Engineer: The target is the exodeoxyribonuclease 7 small subunit from Clostridium bornimense: MKDFEKKSVALEQIVKNLEDENLTLDKAMKEYEKGVFLAKELMDMLDTAESKINVLTSQGEKKFIDEEEEL

The starting binder is a nanobody: QVQLVESGGGVVQPGRSLRLSCAASGSIDGIIIMGWYRQAPGKQRELVASIGSYSGITNYADSVKGRFTISRDNSKNTMYLQMNSLKPEDTAVYYCYALKELSDSGRYDDFDDYWGQGTQVTVSS

Modelled complex:
């Protein structure tokens, strides 16, 4: 989870960079795709943390069993 | 390591077409962008076209819009640049490009650029 805060700060900076009026196509393209990737990683980290909490509880054990059945 | 291998360059007359190919191999998981840059003699390297791996969004330089089309075949990890209605000002070395995230990171912006060796496109009568 230490990377969550660092990636959140990086994503905020990417958004600020995309608001620059002098942004070149090259920079805009790279910043946008980096932002999409970071946003997905942040969402995956939250989903993983939620799954670990659910496994540690009776409801989590039930949810864990349901996820196995989807396979 | 990502390896990028270009093909399809050559010498053609104005108004003709070429199709460039770029095959990606090696550690290709985590590539977030593929694209084409070009560099004419005495000029800076410029973005020609790109495609986002997650977004599917394509981008084109104004000078090539309507004439060039970028596409991917994900089953072959191959990217293409279809270049129609070629003009003498399209003469340049064309480079395949990839931007890859690094999966192990204590840093917030660990991305690496990868470049092909370039293929010459010459448009001349």
């Amino acid at each position: 989870m230490k990377d969550f805060e660092k990636k959140s700060v990086a994503l905020e900076q990417i958004v600020k960079n995309l608001e620059d009026e002098n942004l070149t196509l090259d920079k805009a393209m790279k910043e946008y795709e980096k932002g999409v990737f970071l946003a997905k990683e942040l969402m995956d980290m939250l989903d993983t943390a939620e799954s670990k909490i659910n496994v540690l509880t009776s409801q989590g054990e039930k949810k864990f069993i349901d996820e196995e059945e989807e396979l | 390591q990502v390896q990028l291998v270009e093909s399809g360059g050559g010498v053609v007359q104005p108004g003709r077409s070429l199709r460039l190919s770029c095959a990606a191999s090696g550690s290709i998981d985590g590539i977030i962008i593929m694209g084409w840059y070009r560099q004419a003699p005495g000029k800076q390297r410029e973005l020609v076209a790109s495609i986002g791996s997650y977004s599917g969004i394509t981008n084109y330089a104004d000078s090539v819009k309507g004439r060039f089309t970028i596409s991917r075949d994900n089953s072959k990890n191959t990217m293409y640049l279809q270049m129609n209605s070629l003009k003498p000002e399209d003469t340049a070395v064309y480079y395949c490009y990839a931007l890859k995230e690094l999966s192990d990171s204590g840093r917030y912006d660990d991305f690496d650029d990868y470049w092909g060796q370039g293929t010459q496109v010459t448009v001349s009568s």

Where do they meet?

Analyst: All structures and outcomes here are computed predictions, with no binding measured. The site is mostly helical, with hydrophobic target residues Leu25, Met29, Tyr32, Val36 and Phe37 lying among Asp26, Lys30, Glu33 and Lys34. All three CDRs and part of the framework touch the target. Numbering is sequential along each chain, without an antibody scheme.

Engineer: The first step is S50A in CDR2, where serine rests against target Met29. Where does it land relative to the start?

Analyst: Far above it in predicted binding, so it becomes the working design. Alanine keeps the Met29 contact, and binder Ser53, Tyr54 and Ser55 gain backbone hydrogen bonds to target Glu33, while binder Tyr108 leaves target Ala10. Removing a hydroxyl beside methionine probably lets the loop settle.

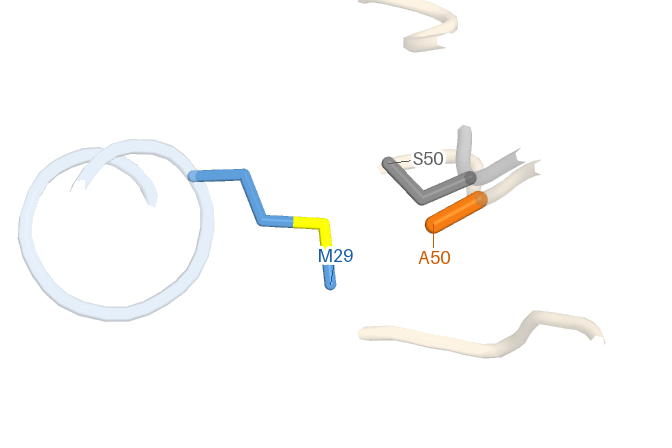
S50A beside target Met29, with the old side chain gray, the new one orange and the target's residues blue. Each close-up shows one of several predicted models, with close polar atoms joined by dashes; the text goes by what most predictions agree on, which may be fewer bonds.

Engineer: Suppose D113E is present in CDR3, where aspartate only grazes target Lys30. Is this a poorer binder?

Analyst: No, it is predicted to be about as good, and is not kept. Glutamate forms a salt bridge with Lys30, perhaps offset by the cost of shedding water and ordering a longer side chain.

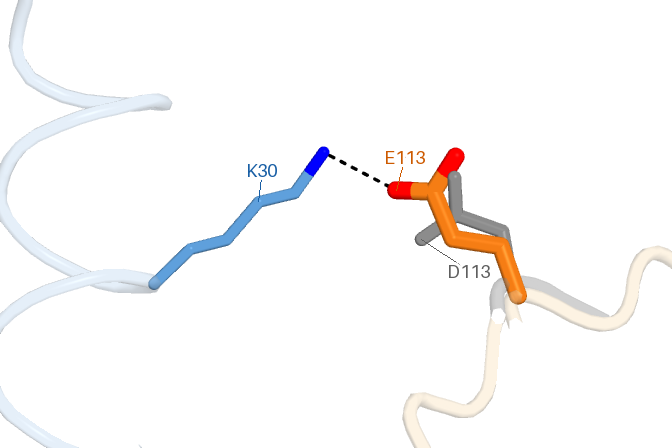
D113E with target Lys30.

Engineer: In I32M+I57W, CDR1's Ile32 starts against target Glu33, Lys34 and Phe37, and CDR2's Ile57 against target Tyr32. Is binding tighter or looser?

Analyst: Much looser, by prediction. No reliable bound arrangement emerges, so there are no new contacts to read. Either flexible methionine or bulky tryptophan could spoil the fit.

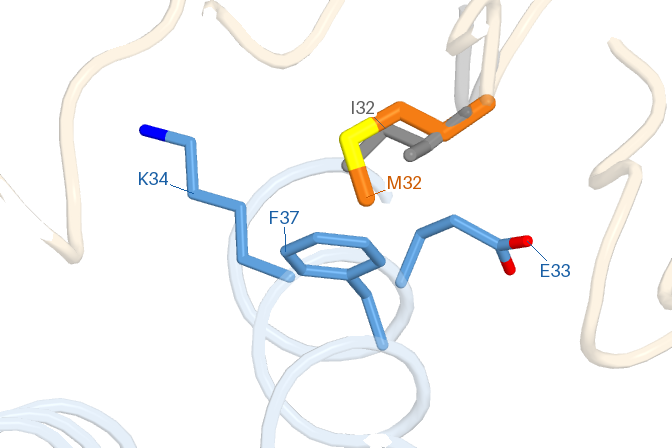
I32M with target Glu33, Lys34 and Phe37.

Engineer: CDR3's Phe111 lies against target Lys34 and Phe37. Does F111L hurt binding?

Analyst: Yes, the predicted loss is large, and the binder cannot be placed with confidence. Leucine is still hydrophobic, which suggests that the ring's size and flat face matter here.

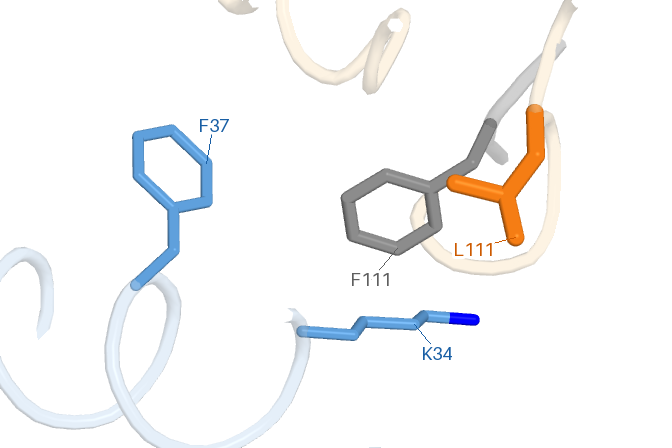
F111L with target Lys34 and Phe37.

Engineer: CDR2's Tyr54 touches target Phe37 and Lys40, with a backbone hydrogen bond to Glu33. Where does Y54E land against the working design?

Analyst: Far below it in the predictions, with no dependable complex. A negative charge probably sits poorly beside the target's Phe37 ring and acidic Glu33, despite the nearby lysine.

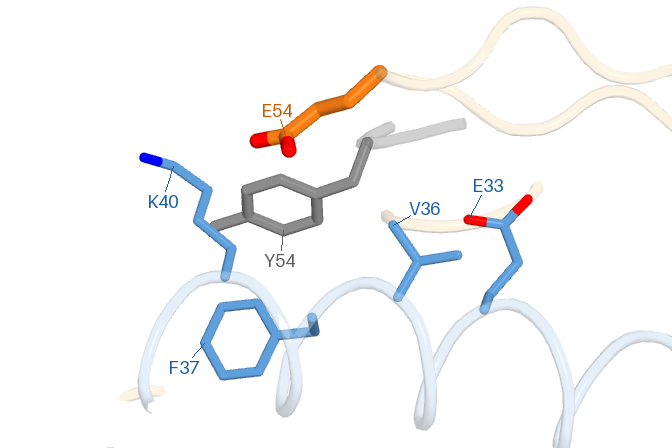
Y54E with target Glu33, Val36, Phe37 and Lys40.

Engineer: Binder Ala50 touches target Met29, while CDR3's Tyr108 lies on target Asp3 and Lys7 and hydrogen bonds to Asp3. Would A50W+Y108R make a poorer binder?

Analyst: Yes, a far poorer one is expected, and its placement is uncertain. Tryptophan may crowd Met29, or arginine may be repelled by Lys7; this step cannot separate them.

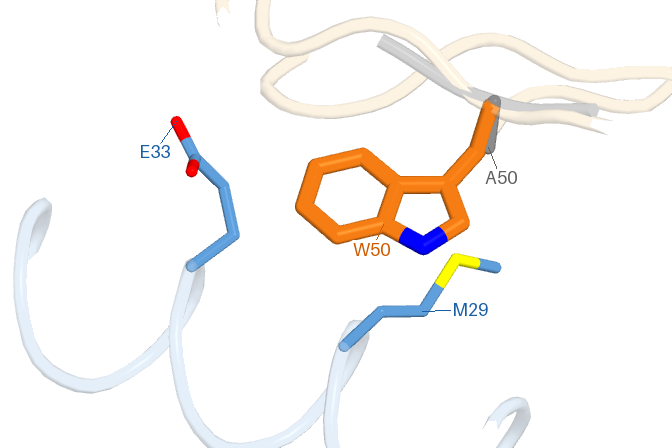
A50W, laid onto the earlier design's pose, with target Met29 and Glu33.

Engineer: I33Y+I57L changes CDR1's Ile33, which contacts target Met29, Lys30 and Glu33, and binder Ile57, on target Tyr32. Tighter or looser?

Analyst: Far looser as modelled, without a trustworthy bound structure. Tyrosine may be too large for that spot on the helix, though the pair alone does not establish which substitution is responsible.

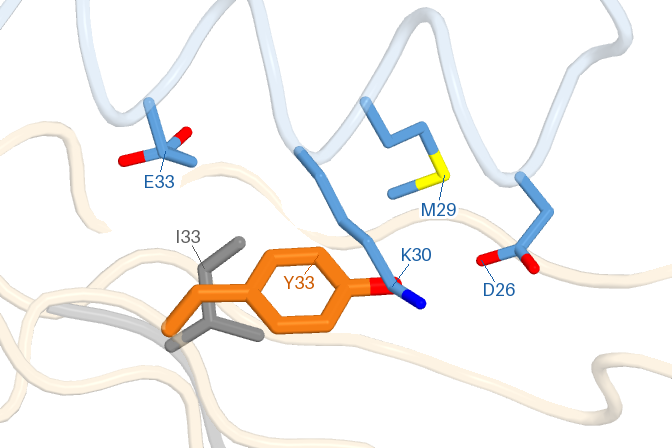
I33Y with target Asp26, Met29, Lys30 and Glu33.

Engineer: CDR2's Gly52 hardly reaches target Glu33. Does G52Y hurt?

Analyst: Yes, predicted binding falls. Tyrosine meets target Met29 and Glu33, and binder Tyr54 and Phe111 gain target Val36 and Leu38, respectively. But binder Ile33 and Leu47 both lose Met29, and Leu47 also loses target Leu25. The ring seems to displace more useful packing than it adds.

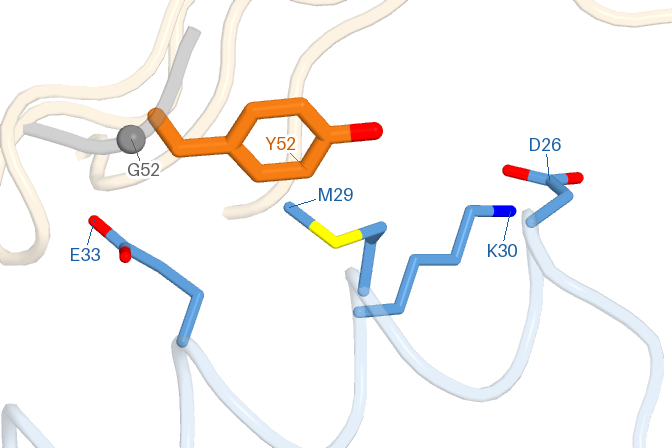
G52Y with target Asp26, Met29, Lys30 and Glu33.

Engineer: Binder Ser53 has a backbone hydrogen bond to target Glu33, and binder Tyr108 contacts target Asp3 and Lys7. Where does S53N+Y108F land?

Analyst: On par in the predictions, so the working design still carries only S50A. Asparagine keeps the backbone bond. Phenylalanine loses the hydrogen bond to Asp3 but lies against target Asp3, Lys6 and Lys7, so the hydroxyl looks dispensable.

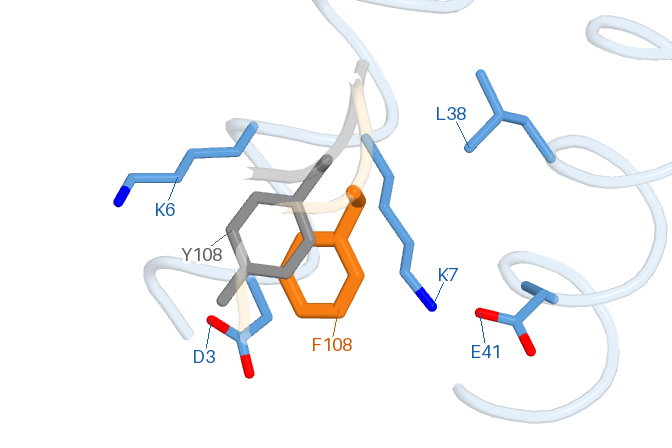
Y108F with target Asp3, Lys6, Lys7, Leu38 and Glu41.

Engineer: Suppose S53T+E101T replaces that same serine and CDR3's Glu101, which touches target Phe37. Is the binder poorer?

Analyst: No, its computed binding is about the same, and the pair is dropped. Thr101 still touches Phe37. Thr53 has no lasting contact, binder Tyr54 and Ser55 lose their backbone bonds to target Glu33, and binder Leu99 leaves target Lys30. The contacts do not explain why this costs so little.

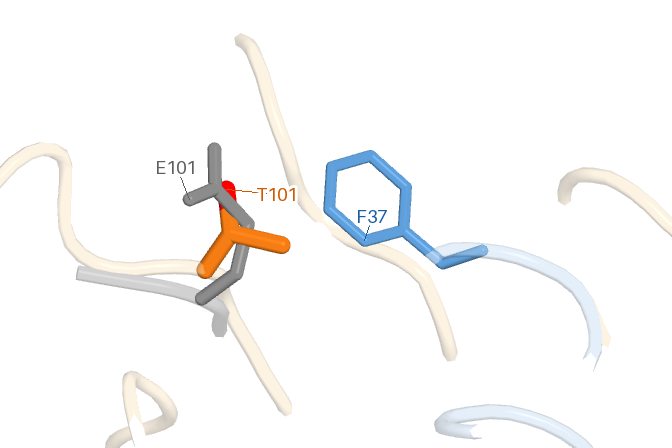
E101T with target Phe37.

Engineer: I57V shortens the binder residue resting on target Tyr32. Tighter or looser?

Analyst: Neither; predicted binding is similar, and isoleucine stays. Valine only brushes target Tyr32 and Glu33, suggesting that close packing here contributes little.

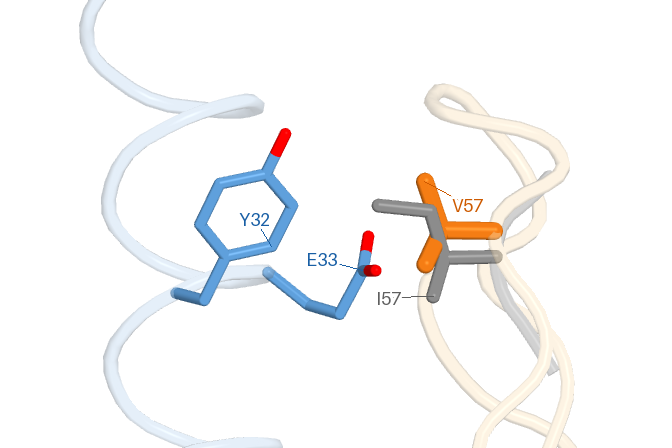
I57V with target Tyr32 and Glu33.

Engineer: Does G52K hurt, given the binder glycine's faint contact with target Glu33?

Analyst: Yes, predicted binding drops sharply, and no convincing complex forms. Lysine could in principle pair with Glu33, but taken with G52Y, this suggests there is too little room for a large side chain.

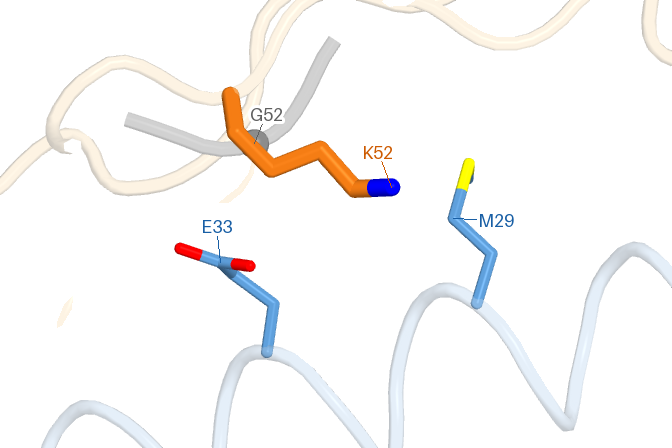
G52K with target Met29 and Glu33.

Engineer: Binder Ile32 touches target Glu33, Lys34 and Phe37; binder Tyr54 touches Glu33, Phe37 and Lys40. Where does I32T+Y54T land?

Analyst: Far below the working design, by prediction. Thr32 keeps only Phe37, Thr54 meets target Val36 and Lys40, and CDR2's backbone bonds to Glu33 disappear. Added polarity around Phe37 is a plausible cause, but neither substitution is isolated.

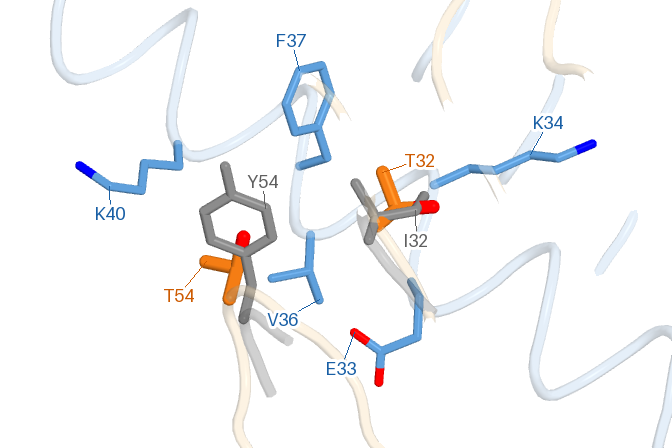
I32T+Y54T with target Glu33, Lys34, Val36, Phe37 and Lys40.

Engineer: Suppose Y54V removes that same ring from target Phe37 and Lys40. Is the binder poorer?

Analyst: No, it is predicted to be better, and Y54V joins S50A in the working design. Valine keeps the backbone bond to target Glu33 and sits against Val36 and Phe37. Binder Asp109 gains target Ala10, while binder Leu99 loses target Lys30. A compact nonpolar group apparently suits this patch better than a large ring or a charge.

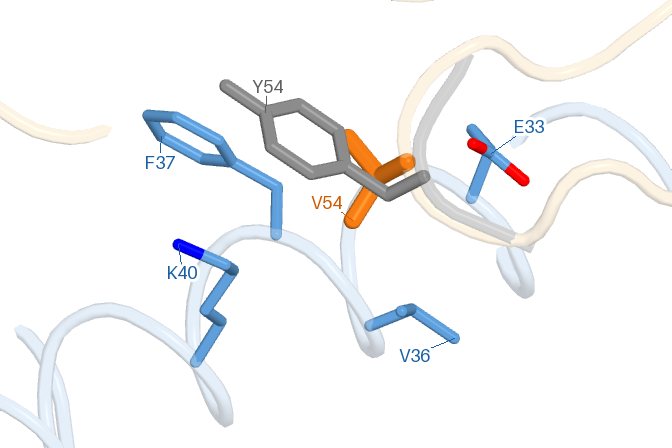
Y54V with target Glu33, Val36, Phe37 and Lys40.

Engineer: With I57L alone, replacing the isoleucine against target Tyr32, is binding tighter or looser?

Analyst: Neither, as modelled, so the working design stands. Leucine makes the same contact. That points toward I33Y as the trouble in I33Y+I57L, although the background now differs.

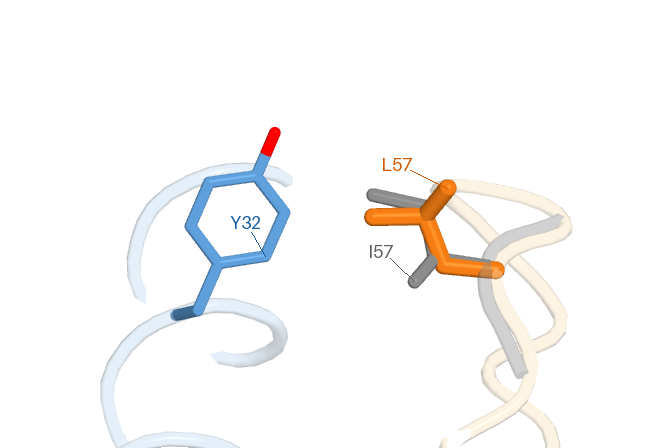
I57L with target Tyr32.

Engineer: I57L+D109G repeats that substitution and replaces CDR3's Asp109, which lies against target Ala10 and Leu38. Does it hurt?

Analyst: No, it helps predicted binding, and both are carried forward. Leu57 stays on target Tyr32, Gly109 merely skims target Lys7, Ala10 and Leu38, and binder Phe111 gains Leu38. Since I57L alone is neutral, D109G probably supplies the gain, perhaps by removing a charge from a nonpolar surface or letting the loop bend.

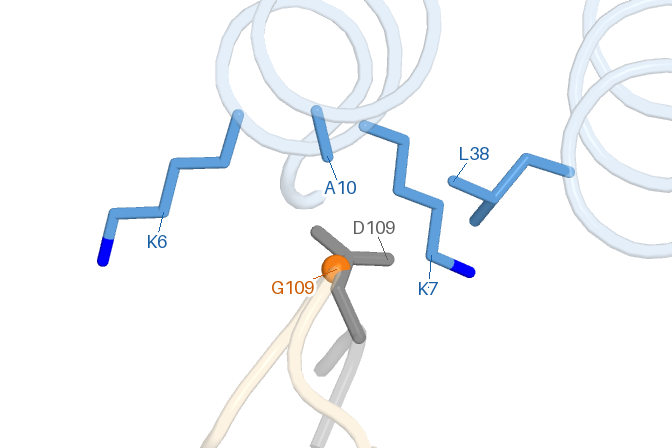
D109G with target Lys6, Lys7, Ala10 and Leu38.

Engineer: In CDR2, Ser53 has its backbone bond to target Glu33 and Asn59 touches target Met29. Where does S53D+N59Y land?

Analyst: Far below the working design in the predictions, with no credible placement. Aspartate may repel Glu33, tyrosine may crowd Met29, or both.

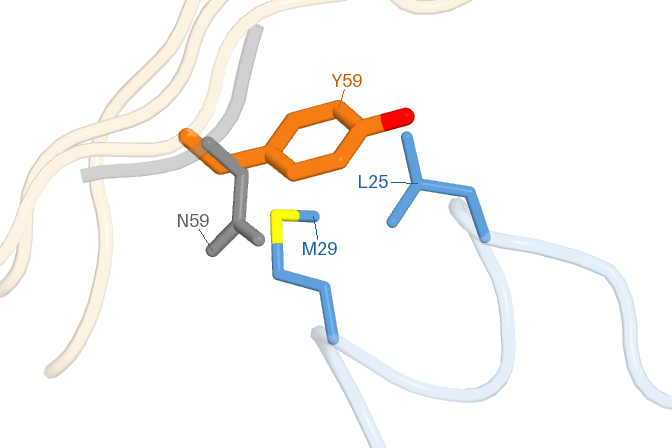
N59Y, laid onto the earlier design's pose, with target Leu25 and Met29.

Engineer: Which design is best overall?

Analyst: S50A+Y54V+I57L+D109G, predicted to bind far better than the start, with moderate confidence in its interface: QVQLVESGGGVVQPGRSLRLSCAASGSIDGIIIMGWYRQAPGKQRELVAAIGSVSGLTNYADSVKGRFTISRDNSKNTMYLQMNSLKPEDTAVYYCYALKELSDSGRYGDFDDYWGQGTQVTVSS

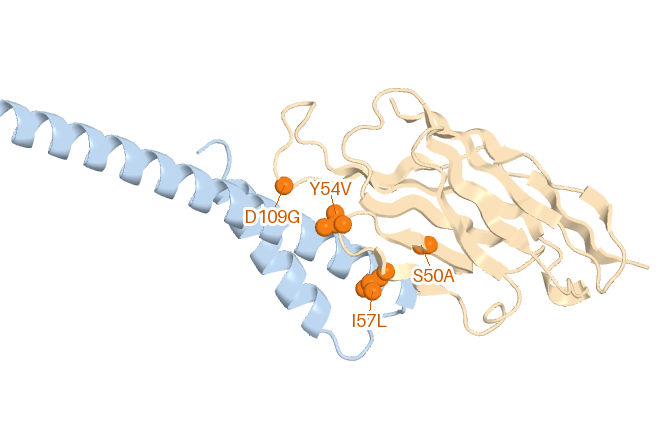
The final complex, with the target pale blue, the binder pale orange and side chains that differ from the start as orange spheres.

Engineer: What does this target want from a binder?

Analyst: The predictions favor closely fitted hydrophobic groups. Around target Phe37, that means binder Ile32, a compact nonpolar Val54 and an aromatic Phe111. Around target Met29, it means binder Ile33 and Leu47, with small residues at 50 and 52.

The favored design also has polar contacts, from binder residues 53 to 55 to target Glu33 and from binder Tyr37 to target Asp26 and Lys30, though one variant loses the backbone bonds without evident cost. Glycine is preferred over aspartate at binder position 109, while 57 accepts isoleucine, leucine or valine.

The predictions disfavor bulk at binder position 52, negative charge at 54 and trading the ring at 111 for leucine. Paired substitutions suggest, less firmly, avoiding large aromatics at 33, 50, 57 and 59. An added salt bridge to target Lys30 brings no clear predicted gain.